The starting design was an 89-residue helical minibinder that sat against a putative gamma-glutamylcyclotransferase, mainly through its fourth helix and C-terminal tail. Every structure and outcome here was computed; nothing was measured.

Target sequence: MIKLFTYGSLQHDDVQENLFGRVLHGTPERIIGYELKRIQIEEEFGIVHYPVIVETENPADFIDGMVYNVTEKELHQADLYEGMHYKRVEVHLNSNQKAWAYSAADLTHF

Starting design: SAFEREVQSIKRQVKASTDHDEQRRLVKRLLRMLRDAESDEQRQIVLDAFSELKRFLMENYSSDNDEAGAIIIMMIKAIVYFAGEEPFA

Predicted structure:
């Protein structure tokens, strides 16, 4: 099983049902040294602002979220959902475990 | 209405097609109709079509089919967004 840290709509039962065909059981978790920023993405239905985590290296910065155990197939579905503007990065949980999370694919600008 | 007839026409064309490029273009047309919708009724007509098309694609293509999956995701993002939620992360 693969650990996936989430901080947005991947946590919602209706999204999980649509993507994975099931509702997942999550555990509350925190990652240290990250802050939330927002990126603008042009979708066919409009321009939307989306949350991303960005590494700050400051231990006072943190993001609260949920960790799920997913299969490799389910992780692939999550990759498709997040699309080209996100990339998977490995993060360290406050519990000293490792997990995947989605961050901005391009961090060169705010 | 003309709006509803166009949505139903596009929906039928997606279901009749076996060409993922054509299906993608047709779903993009529905997304633009959703963007340009003038009422909650028009928006709901498109969102209902997306629910049906999502089920159709999931029933007719393997979960390993990335092209069908990408089309399904386009519709899920729109459904989530118009339900008032952020569609990522």
């Amino acid at each position: 099983m693969i650990k996936l840290f989430t901080y947005g709509s991947l946590q919602h039962d209706d999204v999980q049902e649509n993507l994975f065909g099931r509702v997942l059981h999550g555990t509350p978790e925190r990652i240290i040294g990250y802050e939330l920023k927002r990126i603008q993405i042009e979708e066919e239905f409009g321009i939307v602002h989306y949350p991303v985590i960005v590494e700050t290296e400051n231990p006072a910065d943190f993001i609260d979220g949920m960790v799920y155990n997913v299969t490799e197939k389910e992780l692939h579905q999550a990759d498709l959902y997040e699309g080209m503007h996100y990339k998977r990065v490995e993060v360290h949980l406050n519990s000293n475990q490792k997990a995947w999370a989605y961050s901005a694919a391009d961090l060169t600008h705010f | 209405s003309a709006f509803e007839r166009e949505v139903q026409s596009i929906k039928r064309q997606v279901k009749a097609s076996t060409d993922h490029d054509e299906q993608r273009r047709l779903v993009k047309r529905l997304l633009r109709m959703l963007r340009d919708a003038e009422s909650d009724e028009q928006r709901q007509i498109v969102l209902d079509a997306f629910s049906e098309l999502k089920r159709f694609l999931m029933e007719n293509y393997s979960s390993d089919n990335d092209e069908a999956g990408a089309i399904i995701i386009m519709m899920i993002k729109a459904i989530v967004y118009f339900a008032g939620e952020e569609p990522f992360a």

Binder helix 4 laid Ile73 against target Leu80 and Tyr81, while Lys77, Ala78, Tyr81 and Phe82 gathered around Phe45 in a target loop. Helix 2 met the same loop, with binder Arg32 forming a salt bridge to target Glu44, and helix 3 reached target Asn18. The tail made backbone hydrogen bonds to target Tyr7, Gly8 and Ser9.

## Trial 1: L31M

L31M, in helix 2, was predicted to be harmless. Methionine rested against target Glu44 and Phe45 as leucine had, suggesting that either nonpolar side chain fitted, although binder Lys77 lost touch with Phae45. The starting design was retained.

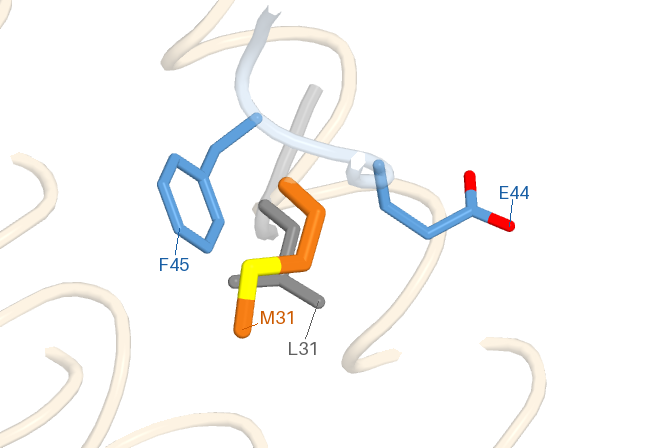
L31M beside target Glu44 and Phe45, with the old side chain gray, the new one orange and target residues blue. Throughout, dashed lines are the polar contacts of just the one model drawn; the text goes by what most predictions agree on, which may be fewer bonds.

## Trial 2: I76N and F88L

I76N in helix 4 and F88L in the tail left the prediction about level and were not kept. Asn76 replaced packing on target Asn18 with a hydrogen bond, while binder Lys54 lost its own bond to that residue. Leu88 preserved the backbone bonds to target Ser9 and traded target Ile41 for Tyr81. Gains and losses may have cancelled.

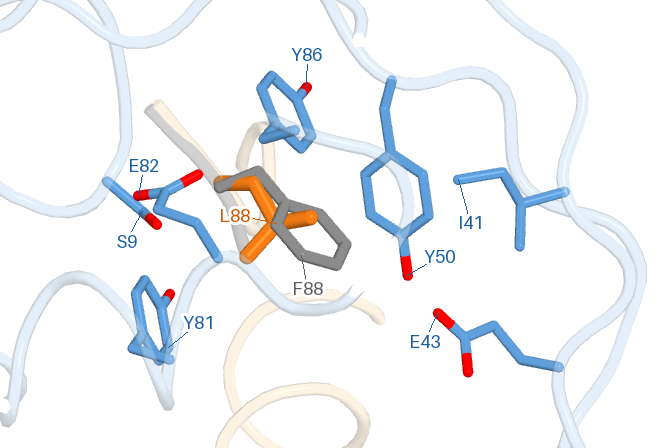
F88L among target Ser9, Ile41, Tyr50, Tyr81, Glu82 and Tyr86.

## Trial 3: A70I and F88Y

A70I in helix 4 and F88Y in the tail gave a better predicted binder, which became the best design so far. Ile70 grazed target Leu80, and binder Asp66 gained packing there. Tyr88, however, kept only target Tyr50 among phenylalanine's partners in this model. These contacts did not explain the gain, and neither change could be credited alone.

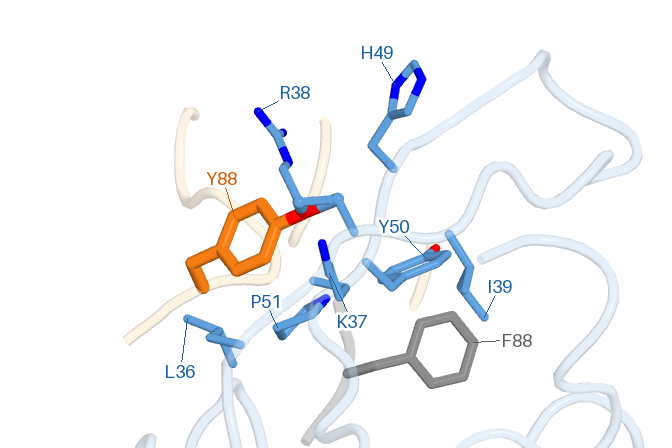
F88Y near target Arg38, Tyr50 and Pro51, with the old binder laid onto the new pose.

## Trial 4: K77H

K77H, in helix 4, was strongly favored by the calculation and carried forward. Like lysine, histidine packed against target Tyr81 and hydrogen-bonded to its backbone, though it and binder Leu31 now lacked contact with target Phae45. No added contact accounted for the gain. A compact, largely neutral ring may have suited these aromatic surroundings better than a flexible, charged chain.

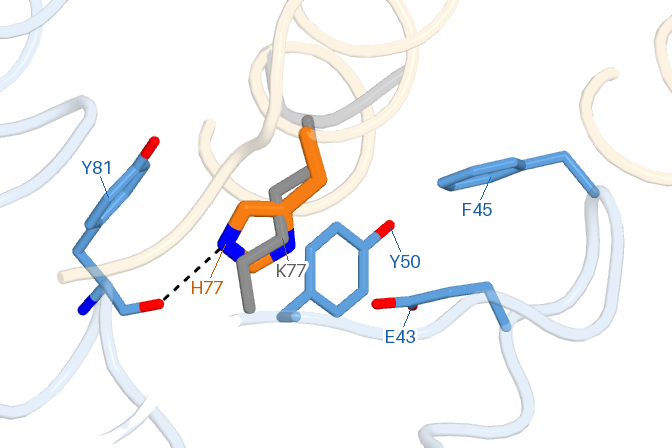
K77H with target Glu43, Phe45, Tyr50 and Tyr81.

## Trial 5: I73S

The helix 4 change I73S was predicted to be neutral and was set aside. Isoleucine had covered target Leu19, Leu80 and Tyr81, whereas the small, polar serine reached only Tyr81. Binder Ile76 picked up packing on Leu19 and Tyr81, perhaps compensating.

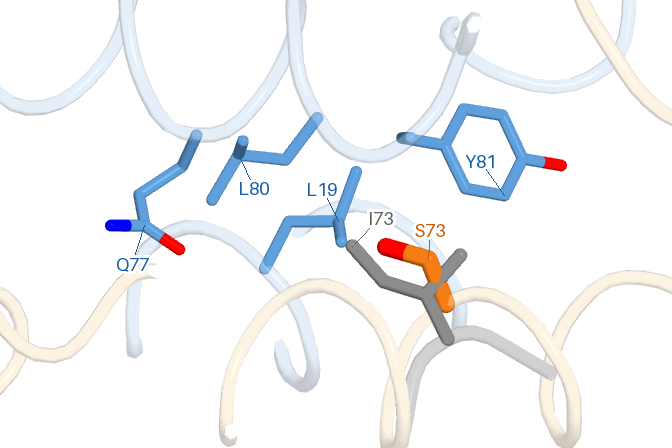
I73S facing target Leu19, Gln77, Leu80 and Tyr81.

## Trial 6: K54I

K54I, in helix 3, was predicted to be helpful and joined the best design so far. Isoleucine gave up lysine's hydrogen bond to target Asn18 but still lay against it. Binder Leu31, Met58 and Ile76 gained packing on target Phae45, Asn18 and Val15, respectively, while binder Tyr88 shed some contacts. Snugger packing plausibly outweighed the lost bond.

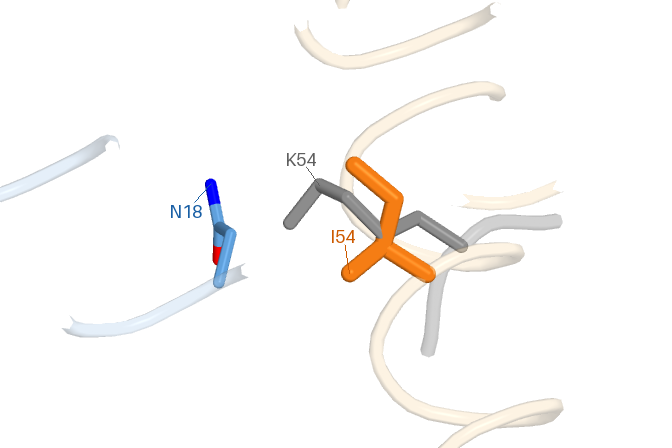
K54I beside target Asn18.

## Trial 7: S63D, D64E and D66Q

S63D and D64E, in the loop before helix 4, and D66Q, within that helix, made a far poorer predicted binder and were dropped. Asp63 turned a hydrogen bond to target Lys73 into a salt bridge, and Glu64 maintained the existing bridge. Gln66 lost aspartate's hydrogen bond and packing with target His76, and binder Ile70 left target Leu80. Extra charge pairing apparently could not offset these losses, though no single change could be blamed.

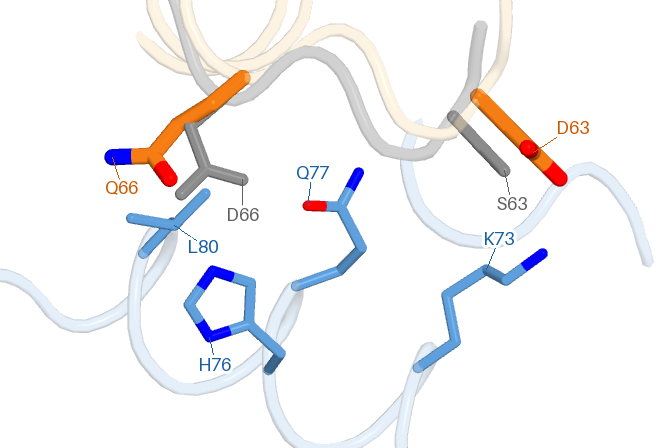
D66Q and S63D along target Lys73, His76, Gln77 and Leu80.

## Trial 8: L34I, G69V and I79Q

L34I in helix 2, with G69V and I79Q in helix 4, was favored by the calculation, and all were kept. None of these positions had made steady target contact. Now Ile34 brushed target Phe45, Val69 packed against target Leu80, and Gln79 hydrogen-bonded to target Asn18. Binder Val80, Glu86 and Pro87 also gained packing. Matching nonpolar with nonpolar and amide with amide may have helped, but the contributions were not separated.

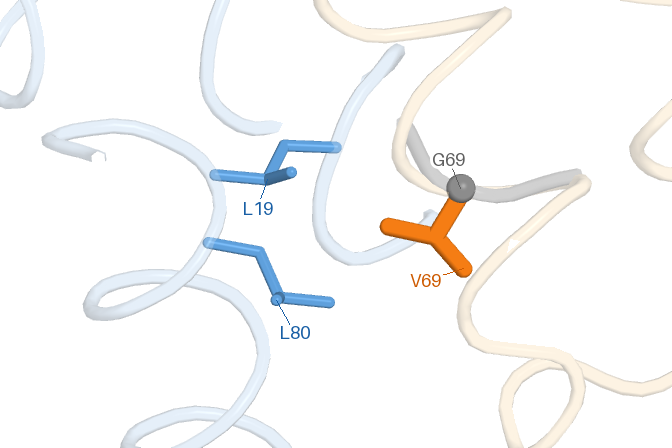
G69V near target Leu19 and Leu80.

## Trial 9: M58G

M58G, in helix 3, was predicted to be harmless but was not adopted. Removing the side chain ended its packing on target Asn18, suggesting that this contact contributed little.

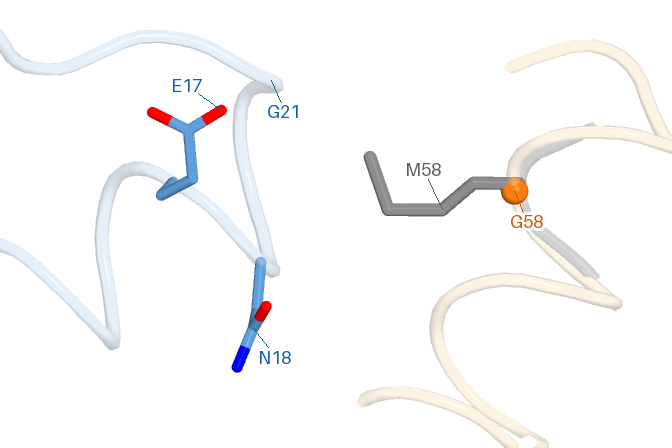
M58G opposite target Glu17, Asn18 and Gly21.

## Trial 10: R35W, M58V and S63N

R35W in helix 2, M58V in helix 3 and S63N in the following loop were together disfavored and discarded. Arginine had leaned on target Phe45; tryptophan also spread over target Glu42, Glu44 and Gly46. Val58 scarcely reached target Asn18, and Asn63 retained the bond to target Lys73. Elsewhere, binder Ile76, Gln79 and Pro87 lost contacts with target Leu19, Asn18 and Val48, respectively, so local gains may have cost the wider fit.

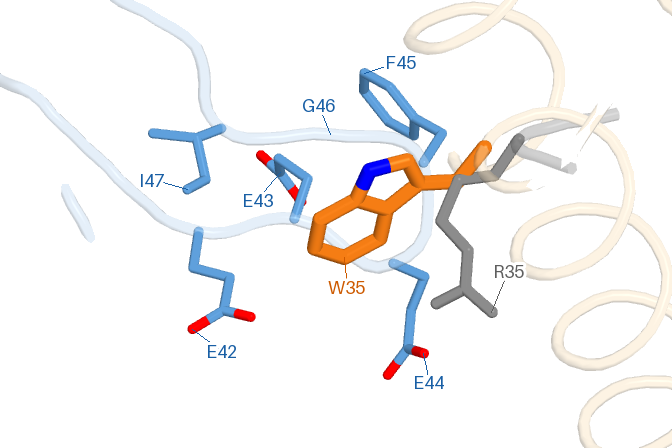
R35W against the target stretch from Glu42 to Ile47.

## Trial 11: I72L and A78F

I72L and A78F, both in helix 4, produced a poorer predicted binder and were not kept. Binder position 72 remained marginal to the interface. Phe78 met target Phae45 as alanine had, but binder His77 and Phe82, which both touched that ring in the best design so far, lost it. The larger side chain may have crowded them out, although it was not tested alone.

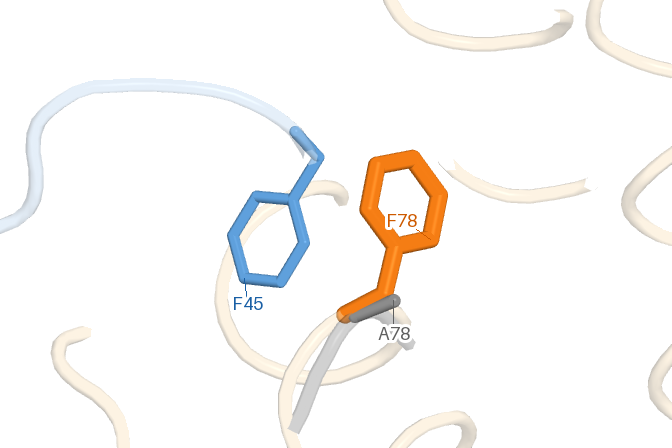
A78F next to target Phe45.

## Trial 12: H20L, M58R and M74L

H20L, M58R and M74L, in helices 2, 3 and 4, made no clear predicted difference and were left behind. Binder position 20 stayed off the interface, and position 74 still only skimmed target Phe45. Arg58 exchanged packing for hydrogen bonds to the backbone of target Asn18 and Leu19, again suggesting a tolerant position.

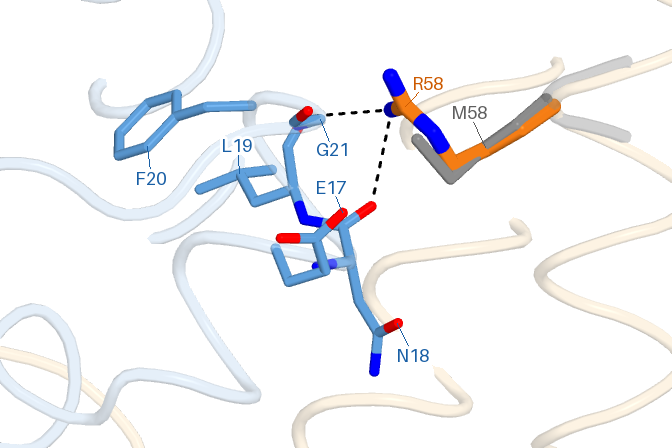
M58R alongside target residues Glu17 through Gly21.

## Trial 13: I70H

With I70H in helix 4, predicted binding was about the same, and isoleucine stayed. Histidine gave up the packing on target Leu80, but binder Asp66, Val69 and Ile73 may have covered that leucine well enough.

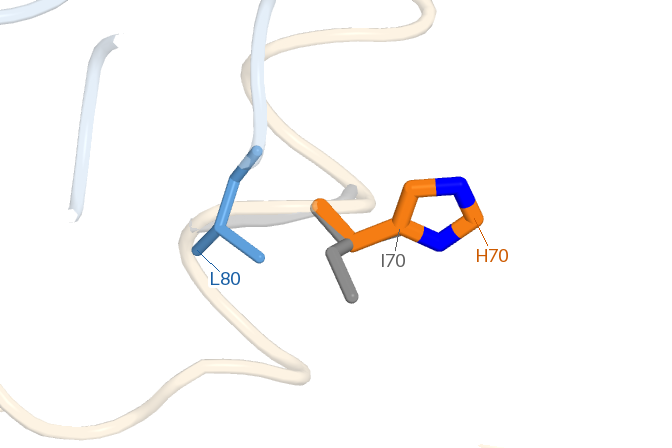
I70H near target Leu80.

## Trial 14: A78E

A78E, in helix 4, was predicted to be very harmful and was rejected. Glutamate lost alanine's contact with target Phae45, and binder His77 and Tyr81 lost theirs too, while binder Arg32 and Arg35 made new ones with that residue. A longer, charged side chain probably disrupted the nonpolar cradle around the ring. As in the trial containing A78F, replacing alanine cost its neighbors their packing.

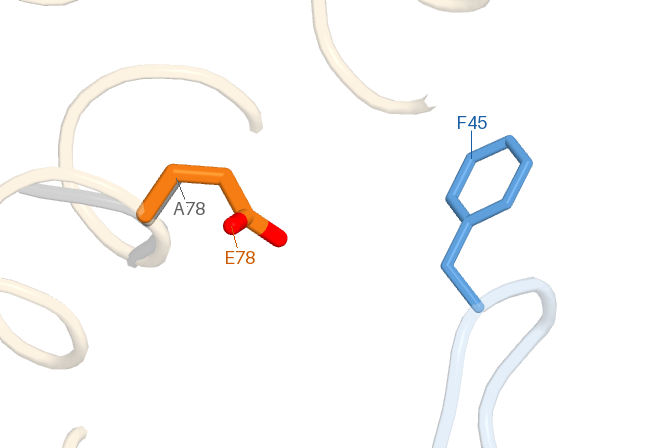
A78E beside target Phe45.

## Trial 15: D64W, E86W and P87A

D64W in the loop before helix 4, with E86W and P87A in the tail, was disfavored by the calculation, and none was retained. Trp64 and Trp86 lay against target Lys73 and Arg38, respectively, but could not form the acids' salt bridges. Ala87 made only glancing contacts where proline had packed against target Val48. Lost charge pairing or a floppier tail could have been responsible.

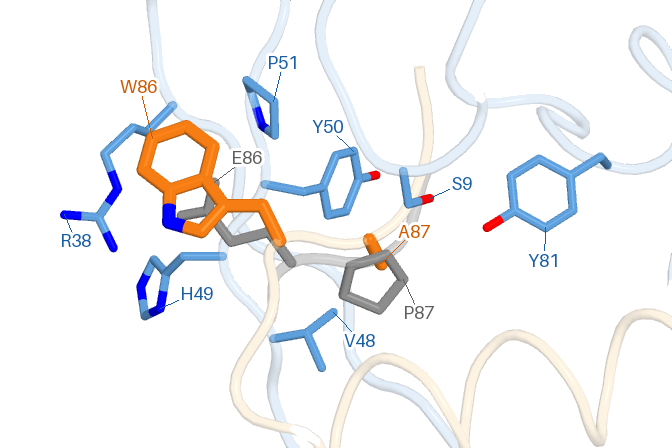
E86W and P87A among target Ser9, Arg38, Val48, Tyr50 and Pro51.

## Trial 16: V80T and E85I

V80T in helix 4 and E85I in the tail were predicted to be harmless together and were not carried forward. Thr80 loosened valine's contact with target Ser9, while Ile85 gained packing there and stayed against target His12, possibly an even exchange.

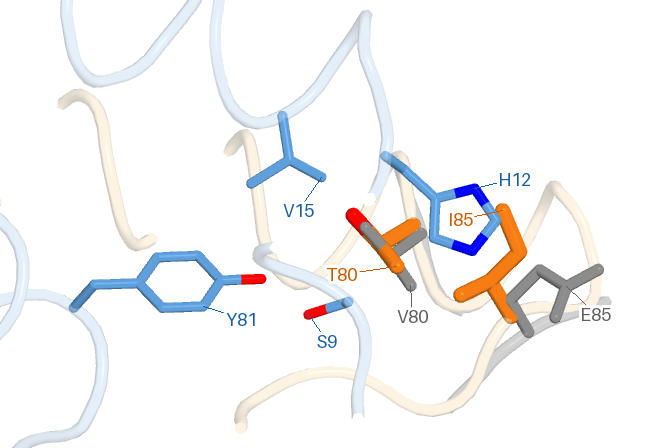
V80T and E85I with target Ser9, His12, Val15 and Tyr81.

## The final design and what the predictions favored

The overall best came from trial 8 and carried L34I, K54I, G69V, A70I, K77H, I79Q and F88Y. It was a far better predicted binder than the start, with a confidently modelled interface. In this model, binder Tyr88 had regained the backbone bonds to target Ser9, nestled among target Ile41, Tyr50 and Tyr86, and hydrogen-bonded to target Glu43.

Final design: SAFEREVQSIKRQVKASTDHDEQRRLVKRLLRMIRDAESDEQRQIVLDAFSELIRFLMENYSSDNDEAVIIIIMMIHAQVYFAGEEPYA

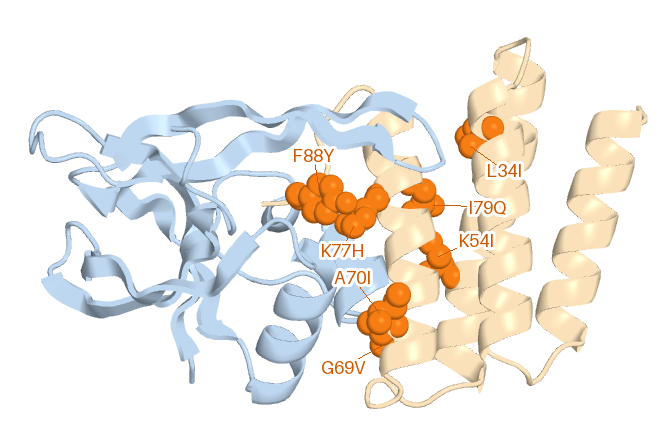
The final complex, with the target pale blue, the binder pale orange and side chains that differ from the start as orange spheres.

The predictions favored a binder that enclosed target Phae45, with a small alanine at position 78 and aromatic neighbors at 81 and 82. The clearest individual gains came from replacing lysines: histidine at 77 against target Tyr81, and isoleucine at 54 against target Asn18.

With less direct support, they favored nonpolar side chains at binder positions 69, 73 and 76 over the patch around target Leu19 and Leu80, and an amide at 79 for target Asn18. The preferred design also held acids at 64, 66 and 86 facing target Lys73, His76 and Arg38, and a tail with an aromatic residue at 88 and its backbone paired with target Tyr7 through Ser9.

Binder positions 31, 58, 70 and 73 each tolerated an individual substitution. The calculations argued strongly against glutamate at 78 and the combined change at 63, 64 and 66. They also disfavored combinations that put large aromatics at 35 or 78, or traded the salt bridges at 64 and 86 for bulk.